Sequence Changes in a Minibinder Against a TerB Family Tellurite Resistance Protein

The target is a TerB family tellurite resistance protein from unclassified Pseudoalteromonas; the sequence shown may be one domain of it. The binder is a 74-residue minibinder.

Target sequence: MLSHIKKLFQAAQQQPHAADSLDFNTALAALLVEVMRADGELHDAEFDKIAELLQVRCELPKEQVTALVERAQQLVEEAVDMFSFAKQINNYTSDIERIEIIELLWHVAFADGQLDSHEEHIIRKIAGLFYVAHADFISAKLAAENAKNG

Starting binder sequence: MSYEEFMRIVRDFVALFGAPATVTVEYKPDYAAALIQIRDDVWLFEWSAEEGYLKLYYRERGRMREIGRIRIPQ

Predicted starting complex, target first:
Amino acid sequence: MLSHIKKLFQAAQQQPHAADSLDFNTALAALLVEVMRADGELHDAEFDKIAELLQVRCELPKEQVTALVERAQQLVEEAVDMFSFAKQINNYTSDIERIEIIELLWHVAFADGQLDSHEEHIIRKIAGLFYVAHADFISAKLAAENAKNG
Amino acid sequence: MSYEEFMRIVRDFVALFGAPATVTVEYKPDYAAALIQIRDDVWLFEWSAEEGYLKLYYRERGRMREIGRIRIPQ
């Protein structure tokens, strides 16, 4: 259930950007890119999966999603690490919303049919930055796994 | 603990409610977890050989809260 983060996406789209600030939607898209990319690259198939997830589960318009993922990919390629993306999300979110974001990351990881240990490692690192408890991390994983199969 | 022992506990737990349940399981020789959904209630069983406890969690206000544990060594 991702109902809370849909509202966050919609509200974030209506905020004017400060010149040097990283917005919530871009930071979230950057974390999705981090989970999916292999060998430091995001291939077209993985790009399309992230875009589809954002359109379907977060109800974002297709034109906005494509531009969002492209910008996120550029920021990830330029970044040293994902800390700034996680910090921005922490500024906008509650504990519950961060658990829902972890579930969203699990949805992306399960989208290619086989979870690998690299994807799980990245999601665990992000969950630590979000202060998400172990039981919530596991329940989010199993919930996303069930949704893929169901 | 064995898969059969773990799943017996999960099935016995679900049977207490007399209602349809969705159960998602991850099982390894040294780790077991089951997420159980019954109507609007969500439960998690988790066991690890490292700790030697079977833990039961209940979702309250969007977060999992440990409500009990029993010792089950490897």
């Amino acid at each position: 259930m991702l109902s809370h983060i849909k509202k966050l996406f919609q509200a974030a789209q209506q905020q004017p950007h400060a010149a040097d600030s990283l917005d919530f939607n871009t930071a979230l898209a950057a974390l999705l890119v981090e989970v999916m990319r292999a060998d430091g690259e995001l291939h077209d198939a993985e790009f399309d999966k992230i875009a589809e997830l954002l359109q379907v589960r977060c109800e974002l318009p297709k034109e906005q999603v494509t531009a969002l993922v492209e910008r996120a990919q550029q920021l990830v390629e330029e970044a040293v690490d994902m800390f700034s993306f996680a910090k921005q999300i922490n500024n906008y979110t509650s504990d519950i919303e961060r658990i829902e974001i972890i579930e969203l990351l699990w949805h992306v990881a399960f989208a290619d049919g086989q979870l690998d240990s690299h994807e799980e490692h990245i999601i665990r690192k992000i969950a630590g930055l979000f202060y998400v408890a172990h039981a919530d991390f596991i329940s989010a994983k199993l919930a996303a796994e069930n949704a893929k199969n169901g | 603990m064995s898969y059969e022992e773990f799943m017996r506990i999960v099935r016995d737990f679900v049977a207490l409610f007399g209602a349809p349940a969705t159960v998602t399981v991850e099982y390894k020789p040294d780790y077991a977890a089951a997420l159980i959904q019954i109507r609007d209630d969500v439960w998690l069983f988790e066991w690890s050989a490292e700790e030697g406890y079977l833990k039961l969690y209940y979702r309250e206000r969007g977060r999992m809260r440990e409500i009990g544990r029993i010792r089950i060594p490897q």

All structures and binding effects described here are inferred by computation; none has been observed in an experiment.

The first mutant combines R63Y and M64R, both in strand 5 of the binder. It should bind the target far less avidly than the current lead, the starting design, by prediction. In the lead, R63 forms a salt bridge with the target's D95 and lies against I96, while M64 contacts A135, D136 and S139 and makes a backbone hydrogen bond to D136. The mutant has no reliable modelled pose, so its new contacts cannot be described. Loss of the positive charge facing D95 may contribute, but the two mutations are not separated. The starting design remains the lead.

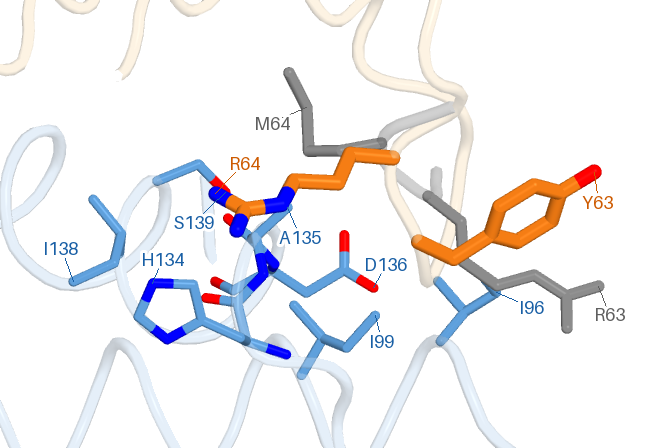
R63Y and M64R, laid onto the earlier design's pose, with old side chains gray, new ones orange and target residues blue, including D136, I96 and A135. In every panel, a dashed line is a polar contact in that particular model; the text counts only contacts that most of the models share.

The next mutant carries E5R, in helix 1 of the binder. In this variant, the binder's predicted hold on the target is stronger. Neither E5 nor R5 makes a lasting contact with the target, so the interface itself does not explain the gain. The target has more acidic than basic residues, and exchanging a negative charge for a positive one may help at longer range. E5R is carried forward in the new lead.

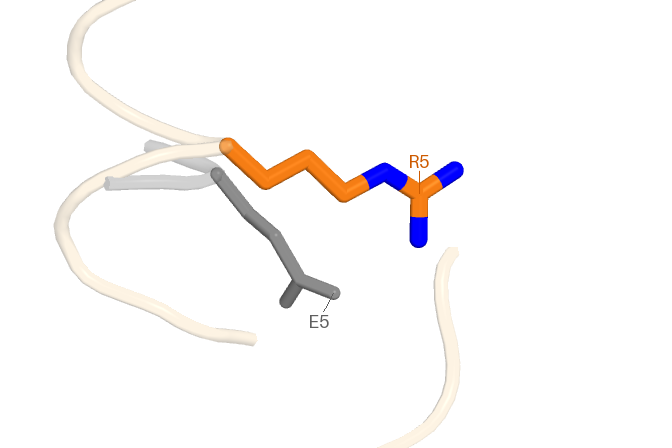
E5R in helix 1, with no target residue close enough to be drawn.

Mutant: A33Q; predicted classification: affinity-reducing. A33 sits in strand 2, where its small side chain only grazes the target's I138 and L142. Q33 makes fuller contact with I138, and elsewhere the binder's E26 comes close to the target's E145, which has the same charge. A polar amide is probably a poor match for the hydrophobic I138, so more contact need not mean a better one. The lead keeps A33.

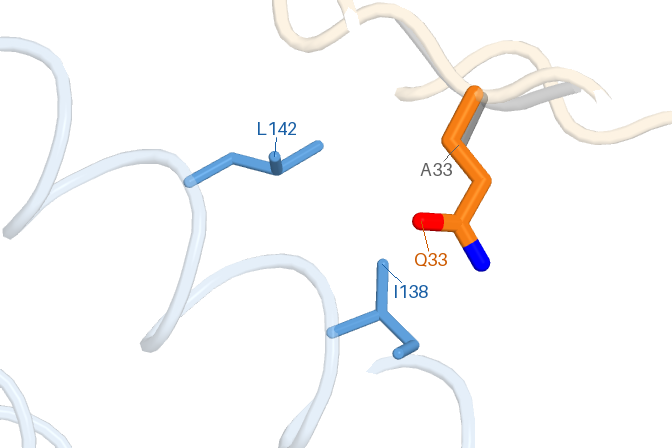
A33Q beside the target's I138 and L142.

E51D, in a binder loop, makes predicted binding no different. Neither the glutamate nor the aspartate has a lasting contact with the target. The mutation shortens the side chain but preserves its negative charge, which is consistent with so small an effect. The lead keeps E51.

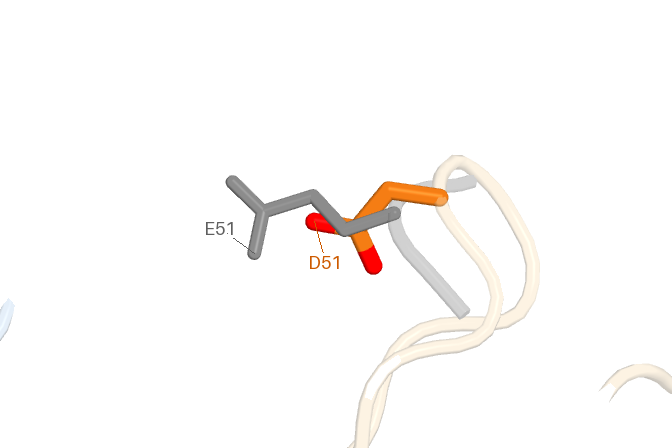
E51D in its loop, with no target residue close enough to be drawn.

R63D, tested alone in strand 5, greatly weakens predicted binding to the target. R63 pairs with the target's D95 and also covers I96. D63 still rests against I96, but the salt bridge is gone and the new acid lies near D136, another negative charge. Charge repulsion is the likely reason, since the contact with I96 survives. The lead keeps R63.

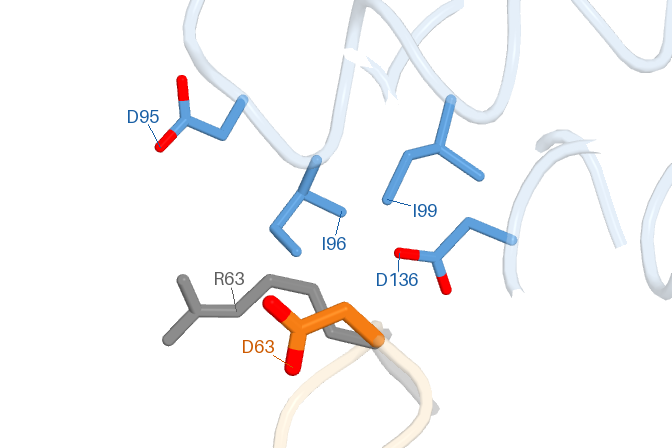
R63D near the target's D95, I96, I99 and D136.

The next mutant joins S2T, in a loop, with E26Y, in strand 1. With both introduced, the predicted affinity of the binder for the target falls. Residue 2 has no lasting target contact in either form. E26 forms a salt bridge with the target's K141, whereas Y26 only brushes L142. The lost charge pairing is a plausible cause, although the mutations are tested together. Neither is carried forward.

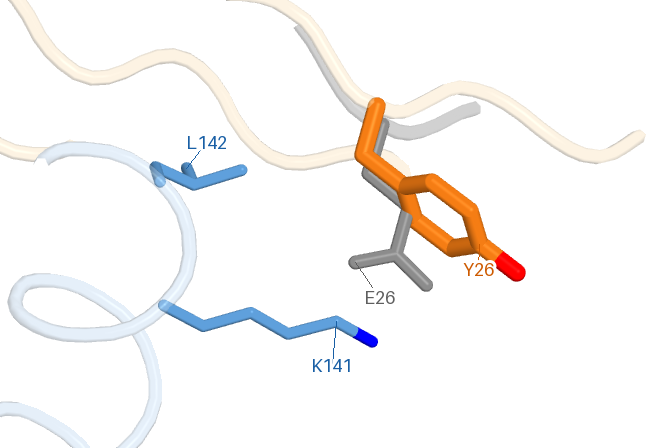
E26Y beside the target's K141 and L142.

E26V and A33Q come together in the next mutant, on neighboring strands 1 and 2. The binder with this pair should bind the target far less avidly than the current lead, according to the prediction. The lead has the salt bridge from E26 to K141 and the light contact of A33 with I138 and L142; the mutant gives no dependable pose from which to read replacements. A33Q alone has a smaller predicted cost, so E26V probably adds to the loss, perhaps because valine cannot pair with K141's charge. The lead keeps E26 and A33.

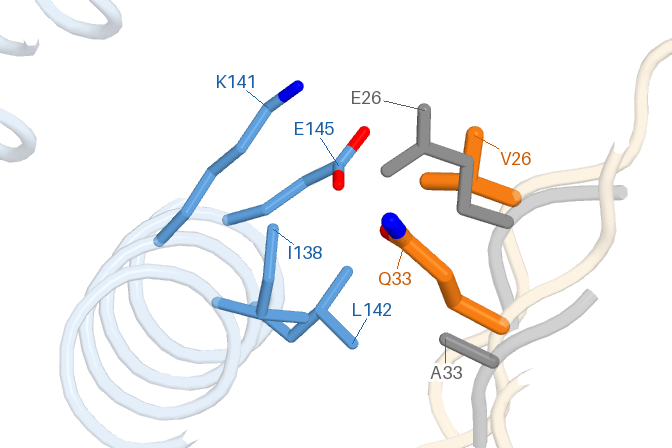
E26V and A33Q near the target's I138, K141, L142 and E145.

The next mutant pairs Y57N, in strand 4, with R61L, in a loop. In this variant, the binder's predicted hold on the target is about unchanged. Y57 lies against the target's A135, and N57 keeps only a slight contact there. R61 and L61 both graze I96. The small, uncharged asparagine may be tolerated beside A135, but a loss from one mutation could be hidden by a gain from the other. The lead retains Y57 and R61.

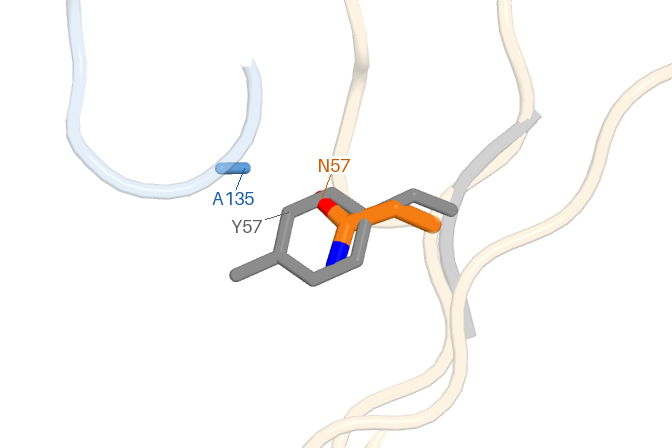
Y57N beside the target's A135.

Mutant: T24I with R63E; predicted classification: strongly affinity-reducing. In strand 1, T24 contacts the target's L142, E145 and N146 and hydrogen-bonds to N146; I24 keeps contact with L142 and N146 but loses the hydrogen bond. In strand 5, E63 replaces the salt bridge to D95 with a like charge close to it. That repulsion probably matters, in line with R63D alone, though the share due to T24I is unknown. Both original residues stay in the lead.

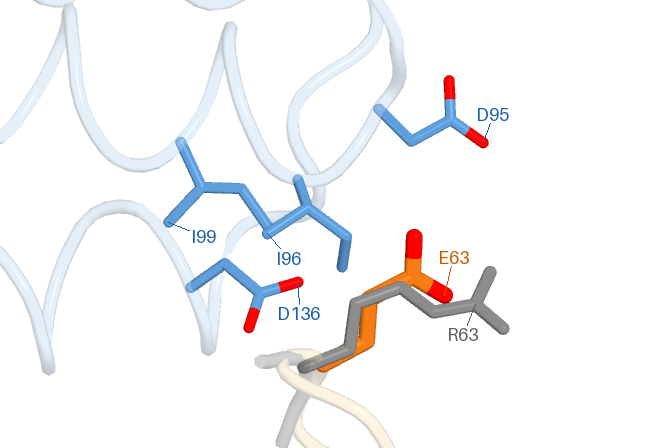
R63E near the target's D95, I96, I99 and D136.

E26P, in strand 1, and L35I, in strand 2, together make predicted binding much weaker. P26 has no lasting target contact, so the salt bridge to K141 disappears. I35 still covers S139 and L142 but no longer A143, which L35 also reaches. Nearby, T24 loses its contact with L142. The missing charge pair at K141 may account for part of the fall, but the two mutations cannot be ranked. The lead is unchanged.

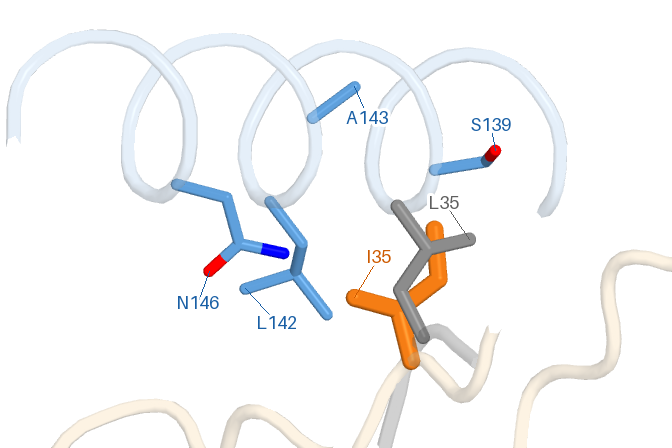
L35I near the target's S139, L142, A143 and N146.

R59A, in strand 4, weakens predicted binding to the target. Neither R59 nor A59 has a lasting contact with the target, so the modelled interface does not account for the result. Removing a positive charge may be unfavorable opposite a target rich in acids, but this remains a tentative inference. The lead keeps R59.

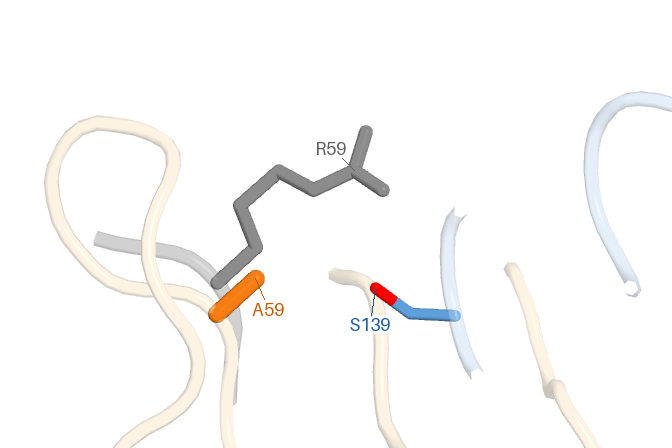
R59A, with the target's S139 drawn nearby.

The next mutant combines L16Q, in helix 1, with E46D, in strand 3. With both introduced, the predicted affinity of the binder for the target rises. Residue 16 has no lasting target contact before or after. E46 hydrogen-bonds to the target's H134, and the shorter D46 does the same. The preserved contact fits a tolerated acid at position 46 but does not explain the improvement, nor does it show which mutation is responsible. L16Q and E46D join E5R in the new lead.

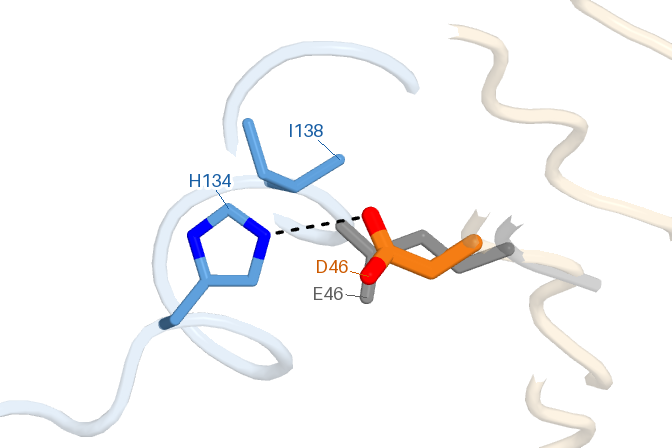
E46D beside the target's H134 and I138.

F6L, in helix 1, and I70R, in strand 5, form the next mutant. The binder with both should bind the target about as avidly as the current lead, by prediction. Neither position has a lasting target contact in either form. The binder's Y31 gains a hydrogen bond to the target's H134, yet no predicted benefit accompanies it. Both positions appear to lie away from the contacts that matter, although opposing effects could cancel. The lead keeps F6 and I70.

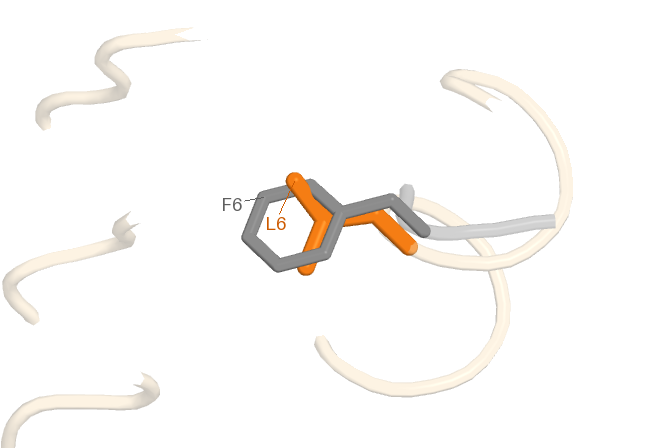
F6L in helix 1, with no target residue close enough to be drawn.

Y57W returns to strand 4. In this variant, the binder's predicted hold on the target is about unchanged. Tyrosine and tryptophan both lie against the target's A135. Elsewhere, H134 gains a hydrogen bond from the binder's Y31 and loses the one with D46. One aromatic side chain seems able to replace another here. The lead keeps Y57.

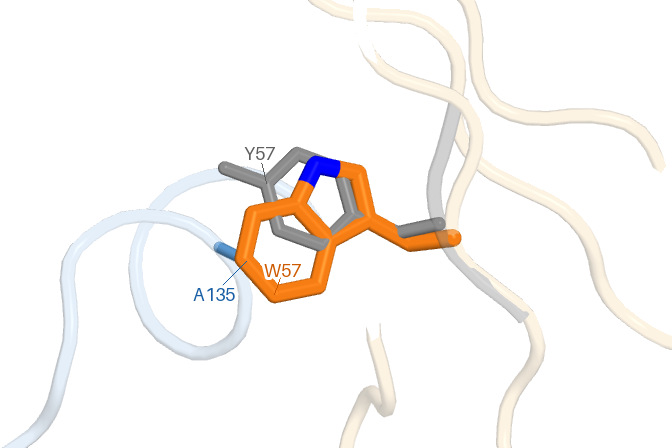
Y57W beside the target's A135.

Mutant: Y57E; predicted classification: affinity-reducing. The aromatic contact with A135 shrinks to a slight touch. N57, in its earlier pairing with R61L, touches A135 just as lightly without a predicted loss, so reduced contact alone may not be the reason. The added negative charge, close to a target region that includes D136, is a more likely one. Y57 stays in the lead.

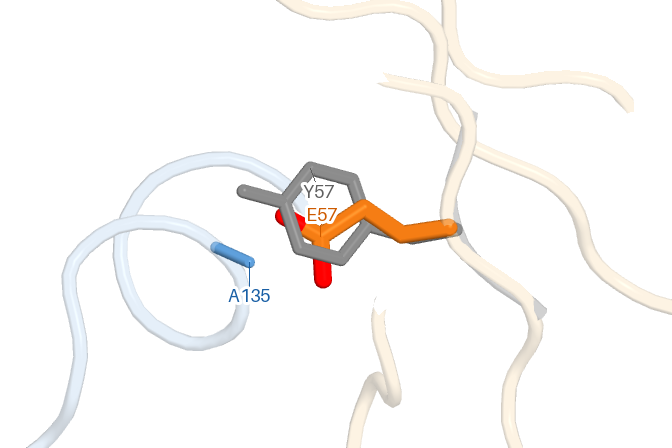
Y57E beside the target's A135.

T24N, in strand 1, and M64T, in strand 5, together make predicted binding much weaker. In this lead, T24 contacts L142, E145 and N146; N24 instead hydrogen-bonds to the backbone of L142 and rests against N146. T64 keeps the backbone hydrogen bond to D136 and contact with A135 and D136, and adds hydrogen bonds to D136 and S139. The binder's R59 also gains a salt bridge with the target's E103. These polar gains do not rescue the mutant, perhaps because the smaller T64 covers less surface than methionine. The separate effects remain unknown, and the lead is unchanged.

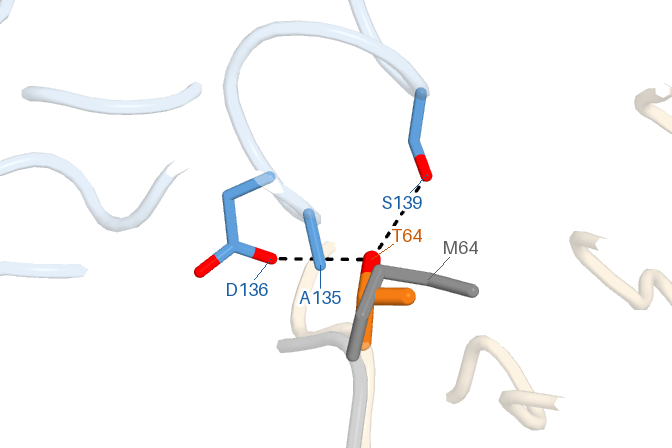
M64T near the target's A135, D136 and S139.

T24V, in strand 1, and L44A, in strand 3, are tested together. The pair greatly weakens predicted binding to the target. V24 still touches L142 and N146 but loses E145. L44 covers A135 and I138, whereas A44 has no lasting target contact. The small alanine probably leaves that hydrophobic surface uncovered, although T24V may also contribute. Neither mutation is carried forward.

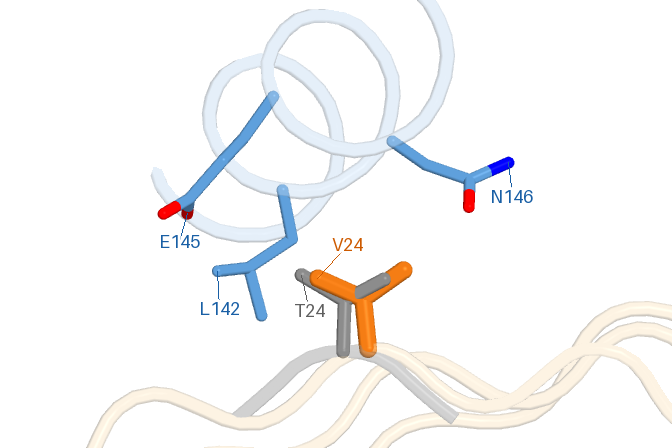
T24V near the target's L142, E145 and N146.

The overall best design is therefore the starting binder with E5R, L16Q and E46D, and its predicted binding is far stronger than that of the start.

Final binder sequence: MSYERFMRIVRDFVAQFGAPATVTVEYKPDYAAALIQIRDDVWLFDWSAEEGYLKLYYRERGRMREIGRIRIPQ

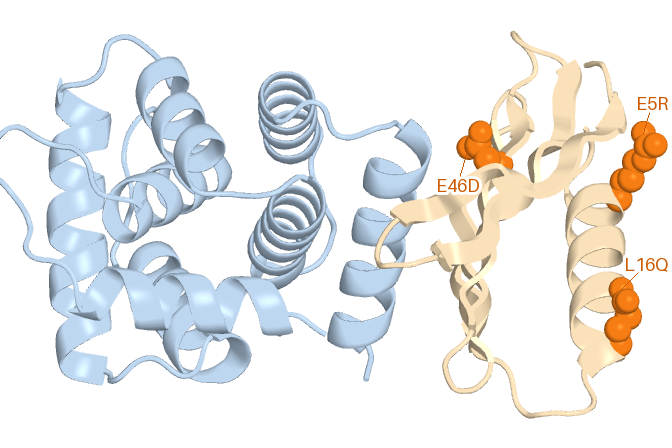
The whole final complex, with the target pale blue, the binder pale orange and the side chains that differ from the start shown as orange spheres.

The predictions favor a binder that matches both charge and hydrophobic surface on this target. The clearest need is a positive side chain at position 63, facing D95 beside I96: aspartate alone is strongly unfavorable, and glutamate fares no better in combination. At position 26, an acid that pairs with K141 is favored, since every mutant lacking it is predicted to be worse, though always alongside another mutation. Position 46 accepts either acid while keeping the hydrogen bond to H134.

Hydrophobic side chains at 35, 44 and 64 cover the surface around A135, I138, S139 and L142. Keeping leucine, leucine and methionine there is the cautious choice, because their replacements appear only in losing combinations. Threonine at 24 deserves similar caution for the same reason. Position 33 favors small alanine over glutamine, and position 57 accepts tyrosine or tryptophan but not glutamate; asparagine is tolerated only in a paired test. Away from direct contact, arginine at 5 and 59 is favored, possibly because the target is acidic. The main things to avoid are new negative charges near D95 and D136, loss of the partner for K141, and polar or undersized replacements where the binder covers hydrophobic surface.